The target is a TusA family sulfurtransferase from Maribrevibacterium harenarium: MVMLQTELEYDLLVDAREDRCPMPLLKAKLALAKCQPGQIICLMATDEGSLQDVPRYLDMVSHRLLEQAMVEDCCYFLIEKGVA

The starting design is a 93-residue minibinder: SSEEEREVRRVMRELEELIREIKRNGNKDDKRLMRKYYRVLYKVMRLVYRSKKFAKKASEIAFLLIILDDNLGDEKLIKEIMEVVEEVKKELQ

Predicted structure:
């Protein structure tokens, strides 16, 4: 069990654990497009490239990375939809 | 392999055509353009799985395309994409 999942609040789960970079990022971006500002997605990714791509993308946009955690081979990103 | 290189070459040509259309008339409300945009994006992403030689460059192109979607007029991003495309083309020659 992943403690992060049971203690975190999010509005939408994006499971990209079987995807290779940059598909997890694309899935996250498409999910955020469906969100209202302030809503939170949880992205699950295992591909090493996503560990770099997701923060890199978030530095270029108005969305906010609330938390990033690695549990075993899975990285979890909590991303808040920004206002812009 | 020559089959891999032919596929990479075809995808680079489609990407160049897409970029020309974006520069001429890029508009996110143009559904025909955006369908082509995502079709090309997915073909580039497929190269990550199909071409060991070009996987890293295909991944960078795909990343830049994903970002370009937010602002089709971003000339800096377009330039970055085309620089990687030219690198791929040189390696194919």
């Amino acid at each position: 069990m992943v403690m992060l999942q049971t203690e975190l609040e999010y509005d939408l789960l994006v499971d990209a654990r079987e995807d290779r970079c940059p598909m997890p990022l694309l899935k996250a971006k498409l999910a955020l497009a469906k969100c209202q500002p302030g809503q939170i997605i949880c992205l699950m990714a295992t591909d090493e490239g996503s560990l770099q791509d997701v923060p890199r993308y978030l530095d270029m946009v108005s969305h906010r990375l609330l938390e990033q955690a690695m549990v075993e081979d899975c990285c979890y990103f909590l991303i808040e939809k920004g206002v812009a | 392999s020559s089959e891999e290189e032919r596929e990479v070459r075809r995808v680079m040509r489609e990407l160049e055509e897409l970029i020309r259309e974006i520069k001429r008339n890029g508009n996110k409300d143009d559904k025909r353009l955006m369908r082509k945009y995502y079709r090309v994006l997915y073909k580039v992403m497929r190269l990550v799985y199909r071409s060991k030689k070009f996987a890293k460059k295909a991944s960078e192109i795909a990343f830049l395309l994903i970002i370009l979607d937010d602002n089709l007029g971003d000339e800096k991003l377009i330039k970055e994409i085309m620089e990687v495309v030219e690198e791929v083309k040189k390696e194919l020659q």

The site runs from a target loop carrying R20, C21 and P22 onto a helical surface, where nonpolar M23, L25, L26, Y57 and M60 lie beside positively charged K29 and R56. The binder's helix 2 covers the loop, M23 and L26. Its helix 3 sets F63, I66 and I67 against the nonpolar surface and offers acidic side chains to the two charges. All structures and binding changes here are computed, not measured.

## Mutant 1

We swap R to K at position 13 and I to V at position 66. Binder R13, in helix 1, makes no lasting contact, while I66 rests on target P22, L25 and L26. Engineered into the starting design, the pair loosens predicted binding and is dropped. V66 keeps a backbone hydrogen bond to target K29 but no longer reaches P22, so the shorter side chain probably underfills the site.

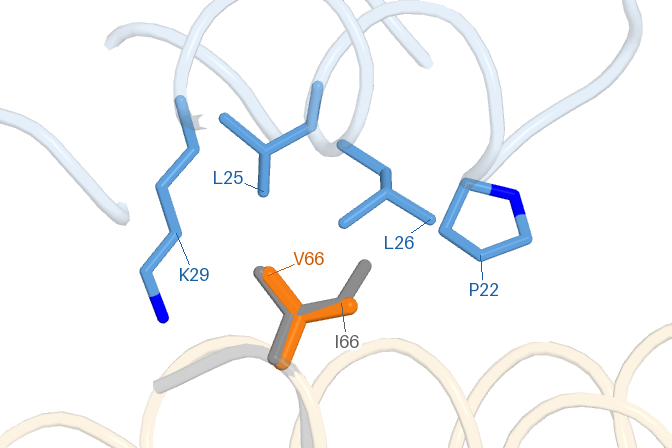
I to V at position 66 beside target P22, L25, L26 and K29, with the old side chain gray, the new one orange and target residues blue. Dashes in these pictures mark polar contacts in a single prediction; the description keeps to bonds found in a majority of the models.

## Mutant 2

Here we examine V to F at position 48 and D to N at position 70. Binder V48 grazes target R20 and C21, and D70 forms a salt bridge with target K29. Predicted binding is diminished. The larger F48 remains peripheral, N70 offers K29 only a hydrogen bond, and binder Y49 loses its bond to the target loop. Removing the charge may contribute.

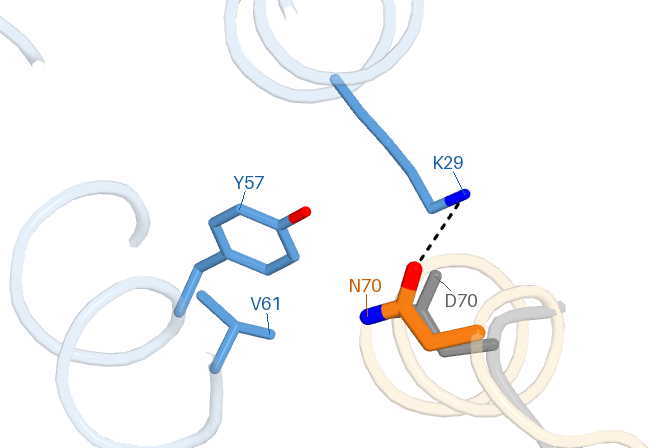
D to N at position 70, with target K29, Y57 and V61.

## Mutant 3

The swaps are M to F at position 45 and E to Q at position 60. Binder M45 covers target P22, M23 and L26, while E60 pairs with target R56. This form is predicted to grip about as tightly and is not kept. F45 covers the same patch, and Q60 lets go of R56. Either that salt bridge matters little, or other changes, including new loop contacts, offset its loss.

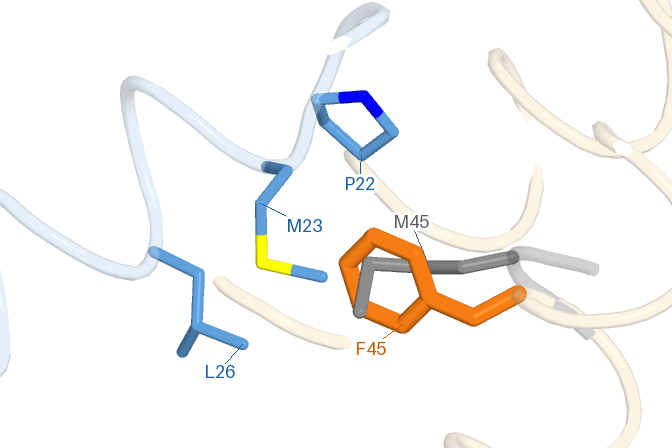
M to F at position 45, with target P22, M23 and L26.

## Mutant 4

In helix 3 we change A to T at position 62 and L to I at position 64. The alanine sits against target P22, and the leucine skims target R56. Once both swaps are made, the modelled interaction is undermined. T62 still meets P22, I64 makes no stable contact, and binder L41 and M45 leave target L26. Two beta-branched residues may suit the helix poorly.

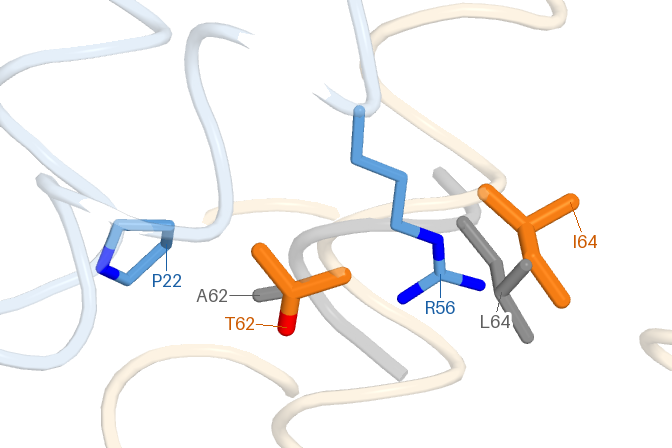
A to T at position 62 and L to I at position 64, with target P22 and R56.

## Mutant 5

Next come F to Y at position 63 and I to Q at position 67. Binder F63 lies among target L25, D53, R56 and Y57, and I67 against target Y57 and M60. The predicted verdict is a loss. Y63 hydrogen-bonds to R56 and the Y57 backbone, and Q67 keeps isoleucine's neighbours, but binder E60 loses its salt bridge. The new bonds may not repay the cost of burying polar groups.

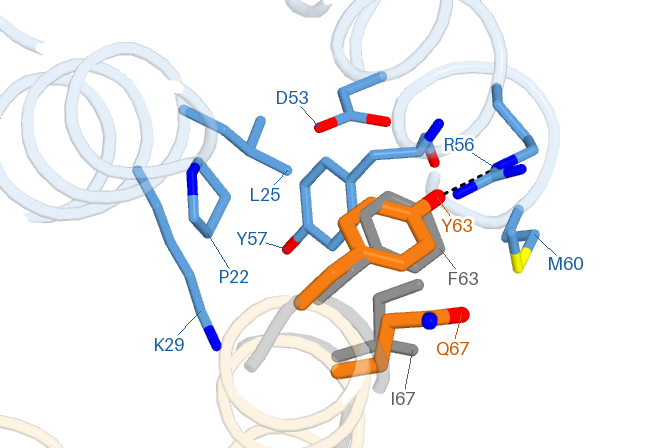
F to Y at position 63 and I to Q at position 67, with target L25, D53, R56, Y57 and M60.

## Mutant 6

We swap E to G at position 60, the partner of target R56, and A to E at position 62, which faces target P22. With both introduced, predicted affinity falls sharply. No reliable arrangement of the complex emerges, so contacts cannot explain it. Plausibly, glycine destabilizes helix 3 while glutamate forces a charge into a small nonpolar space.

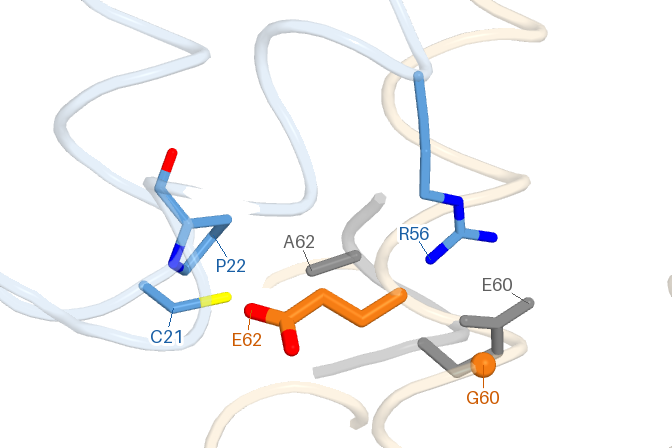
E to G at position 60 and A to E at position 62, with target C21, P22 and R56.

## Mutant 7

M to F at position 45 returns, with Y to F at position 49. Binder M45 covers target P22, M23 and L26, while Y49 leans on target R20 and hydrogen-bonds to its backbone. Built into the working design, these swaps loosen predicted binding. The binder's placement becomes uncertain. Since F45 is tolerated in mutant 3, suspicion falls on the missing tyrosine hydroxyl, though that swap is not tested alone.

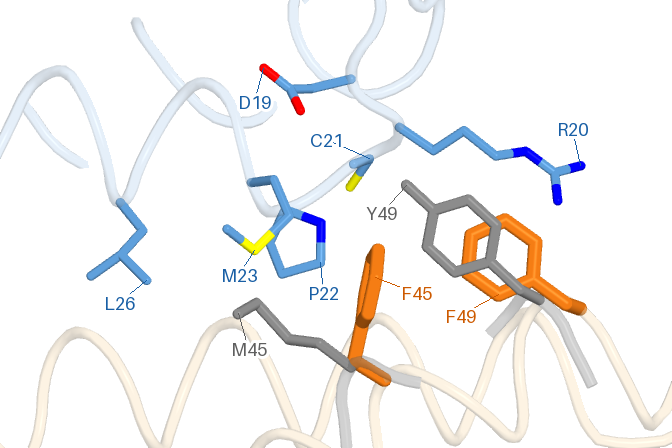
M to F at position 45 and Y to F at position 49, with target R20, P22, M23 and L26.

## Mutant 8

Here Y to F at position 49 is examined with F to W at position 63. The old rings contact target R20 and the target surface around L25 and R56, respectively. Predicted binding is greatly diminished. Without a trustworthy complex, we can only infer that tryptophan crowds its site, that the lost hydroxyl matters, or both.

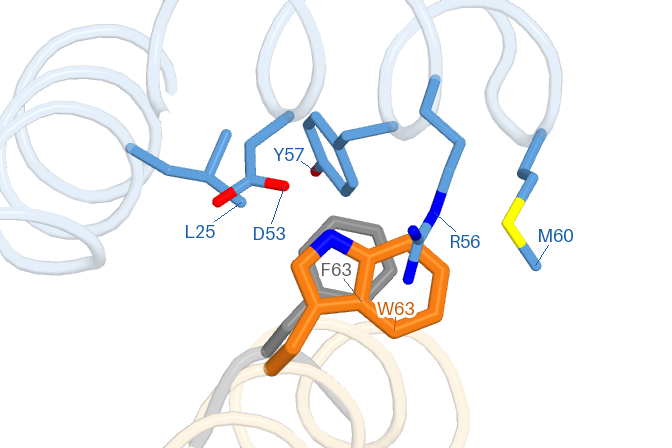
F to W at position 63, with target L25, D53, R56, Y57 and M60.

## Mutant 9

We change F to P at position 63 and I to E at position 66, where the old residues together cover target P22, L25, L26 and Y57. This form is predicted to grip far less tightly. It cannot be placed with confidence. Proline probably disrupts helix 3, and glutamate would bring a charge onto nonpolar surface.

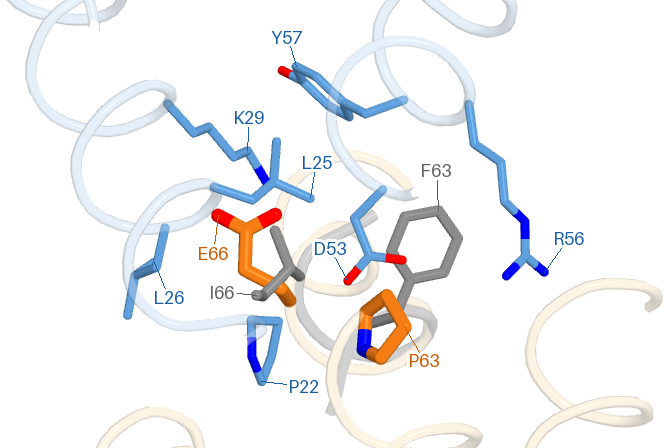
F to P at position 63 and I to E at position 66, laid onto the earlier design's pose, with target P22, L25, L26 and Y57.

## Mutant 10

The swaps are Y to W at position 38 and D to E at position 70. Binder Y38, in helix 2, only brushes target L26 and L30, while D70 pairs with target K29. Once they are made, the modelled interaction is strengthened, and this becomes the working design.

W38 settles onto L26. E70 keeps the salt bridge, hydrogen-bonds to target Y57, and lies against that ring and target V61. Binder V48 and S59 also engage the target loop. Extra reach seems useful, although the credit cannot be divided between the swaps.

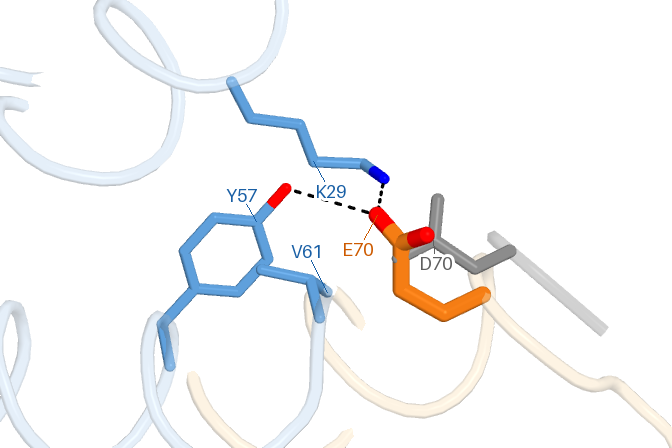
D to E at position 70, with target K29, Y57 and V61.

## Mutant 11

Now we try L to A at position 64 and E to M at position 70. Binder L64 skims target R56, while E70 engages target K29, Y57 and V61. The computed verdict is a loss. A64 has no lasting partner, and M70 touches target M60 and V61 but gives up both polar bonds. Nonpolar contact alone is probably a poor substitute.

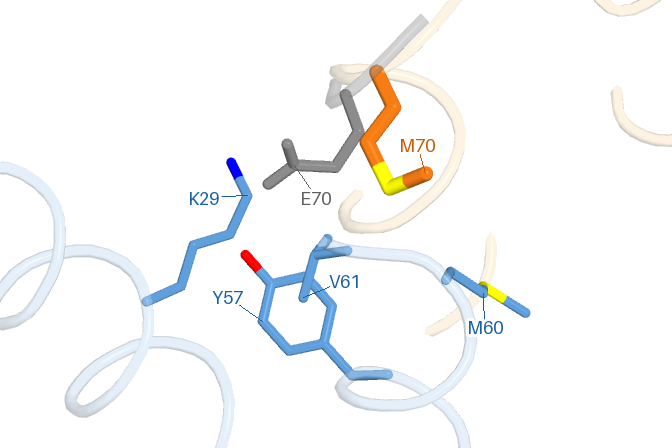
E to M at position 70, with target K29, Y57, M60 and V61.

## Mutant 12

We combine F to Y at position 63 with E to G at position 70. Binder F63 now contacts target P22, L25, D53 and R56, and E70 holds target K29 and Y57. With these introduced, expected affinity falls. Y63 adds a hydrogen bond to R56, but G70 scarcely reaches K29. Losing the glutamate is a likely cost, and tyrosine may carry its own.

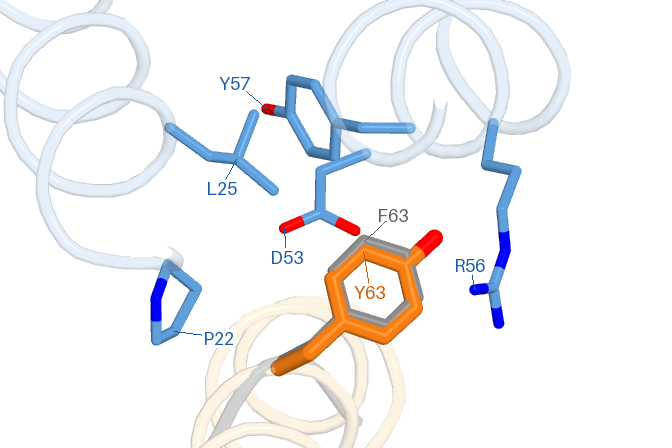
F to Y at position 63, with target P22, L25, D53, R56 and Y57.

## Mutant 13

The swaps are Y to Q at position 49 and I to A at position 66. Binder Y49 holds target R20, and I66 spans target P22, L25, L26 and K29. Engineered into the working design, they loosen predicted binding severely. Q49 disengages, binder V48 and S59 also release the loop, and A66 retains only K29. Two anchors appear to weaken at once.

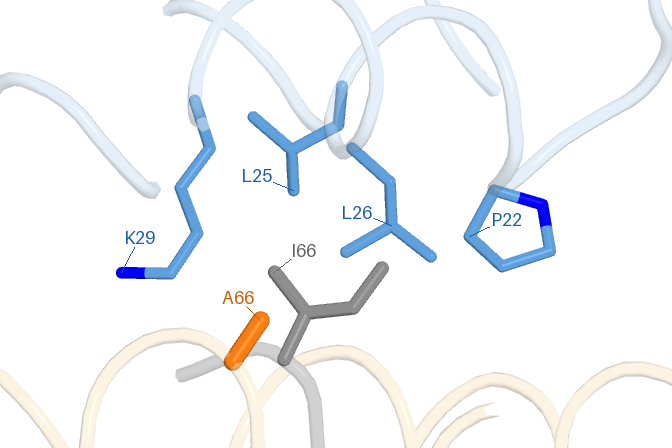
I to A at position 66, with target P22, L25, L26 and K29.

## Mutant 14

Here we examine I to L at position 67 and N to D at position 71. Binder I67 touches target Y57 and M60, while N71, in a loop, has no regular partner on the target. Predicted binding is greatly enhanced, and both swaps are carried forward.

L67 keeps both neighbours and adds target R56, while D71 still makes no stable contact. So small a change does not fully explain the gain. Leucine may fit the surface and the helix better, and aspartate may help through longer-range electrostatics.

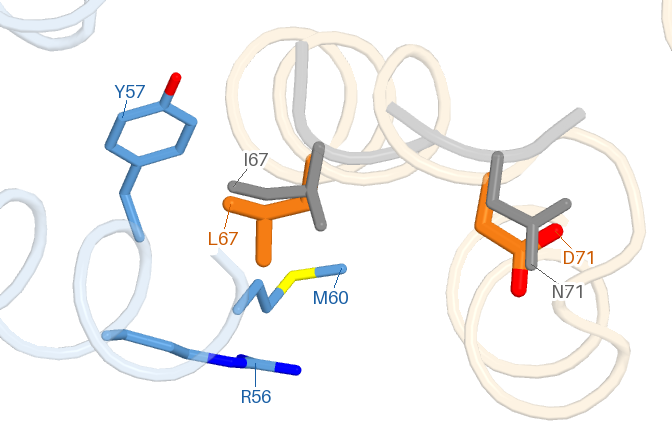
I to L at position 67 and N to D at position 71, with target R56, Y57 and M60.

## Mutant 15

We swap E to K at position 60 and D to E at position 69. Binder E60 no longer holds the target in the working design, while D69 forms a salt bridge with target K29. This form is predicted to grip more tightly and becomes the working design. K60 stays unengaged, E69 keeps the bridge, and binder L77 now meets target M60. A subtle repositioning is possible, but the swapped residues' contacts offer no clear explanation.

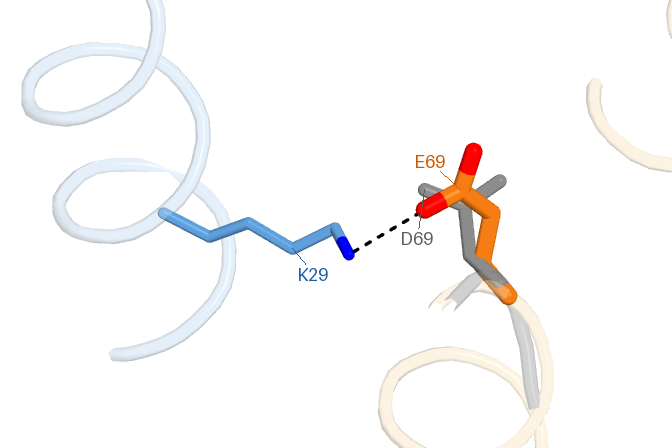
D to E at position 69, with target K29.

## Mutant 16

We change I to F at position 66 and L to I at position 77. Binder I66 spans target P22, L25, L26 and K29, and L77, in helix 4, touches target M60. Once both are made, the modelled interaction is undermined. I77 keeps its contact and F66 adds target Y57, yet binder V48, Y49 and S59 lose their hydrogen bonds to the loop. The bulky ring may lever the binder away from it.

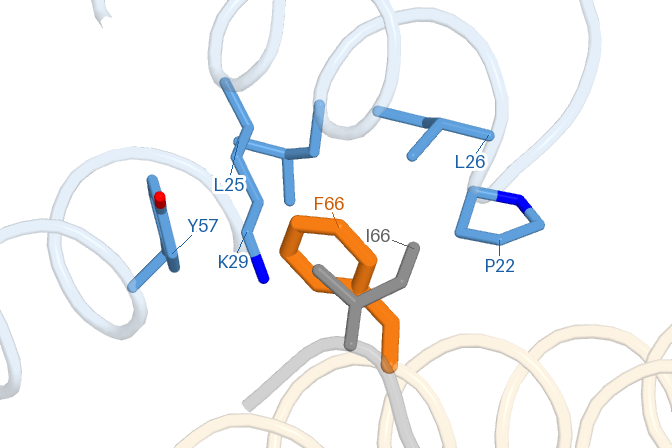
I to F at position 66, with target P22, L25, L26, K29 and Y57.

## The resulting design

The best design is mutant 15, predicted to bind far better than the start. It carries the new residues W38, K60, L67, E69, E70 and D71: SSEEEREVRRVMRELEELIREIKRNGNKDDKRLMRKYWRVLYKVMRLVYRSKKFAKKASKIAFLLILLEEDLGDEKLIKEIMEVVEEVKKELQ

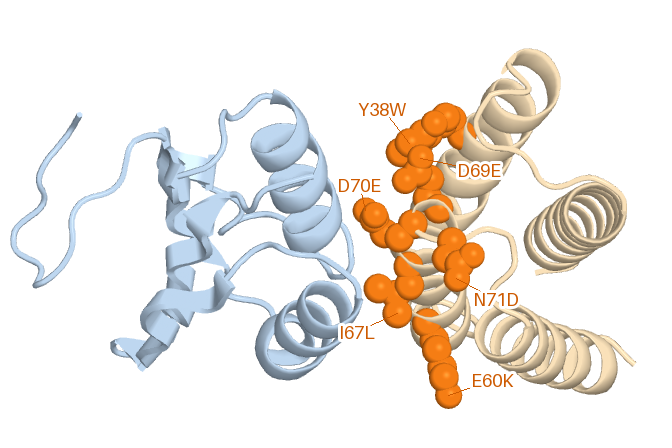
The whole final complex, with the target pale blue, the binder pale orange and side chains that differ from the start as orange spheres.

In this confidently modelled interface, the predictions favor a fitted nonpolar face on binder helix 3. Small A62 sits against target P22, aromatic F63 between target L25 and R56, medium-sized I66 over target L25 and L26, and L67 against target Y57 and M60. Acidic residues border that face: binder E69 and E70 pair with target K29, with E70 long enough to reach Y57, and binder E80 pairs with target R56. On helix 2, W38, Y42 and M45 provide nonpolar cover for target L26, while Y49 joins binder V48 and S59 in hydrogen-bonding to the target loop.

Because the swaps come in pairs, the cautions are inferences. The predictions argue against replacing the binder's tyrosine at 49, enlarging 62, departing from phenylalanine at 63, shrinking or enlarging 66, or removing the charge at 70. They favor keeping proline and glycine out of helix 3, and polar groups off its nonpolar face.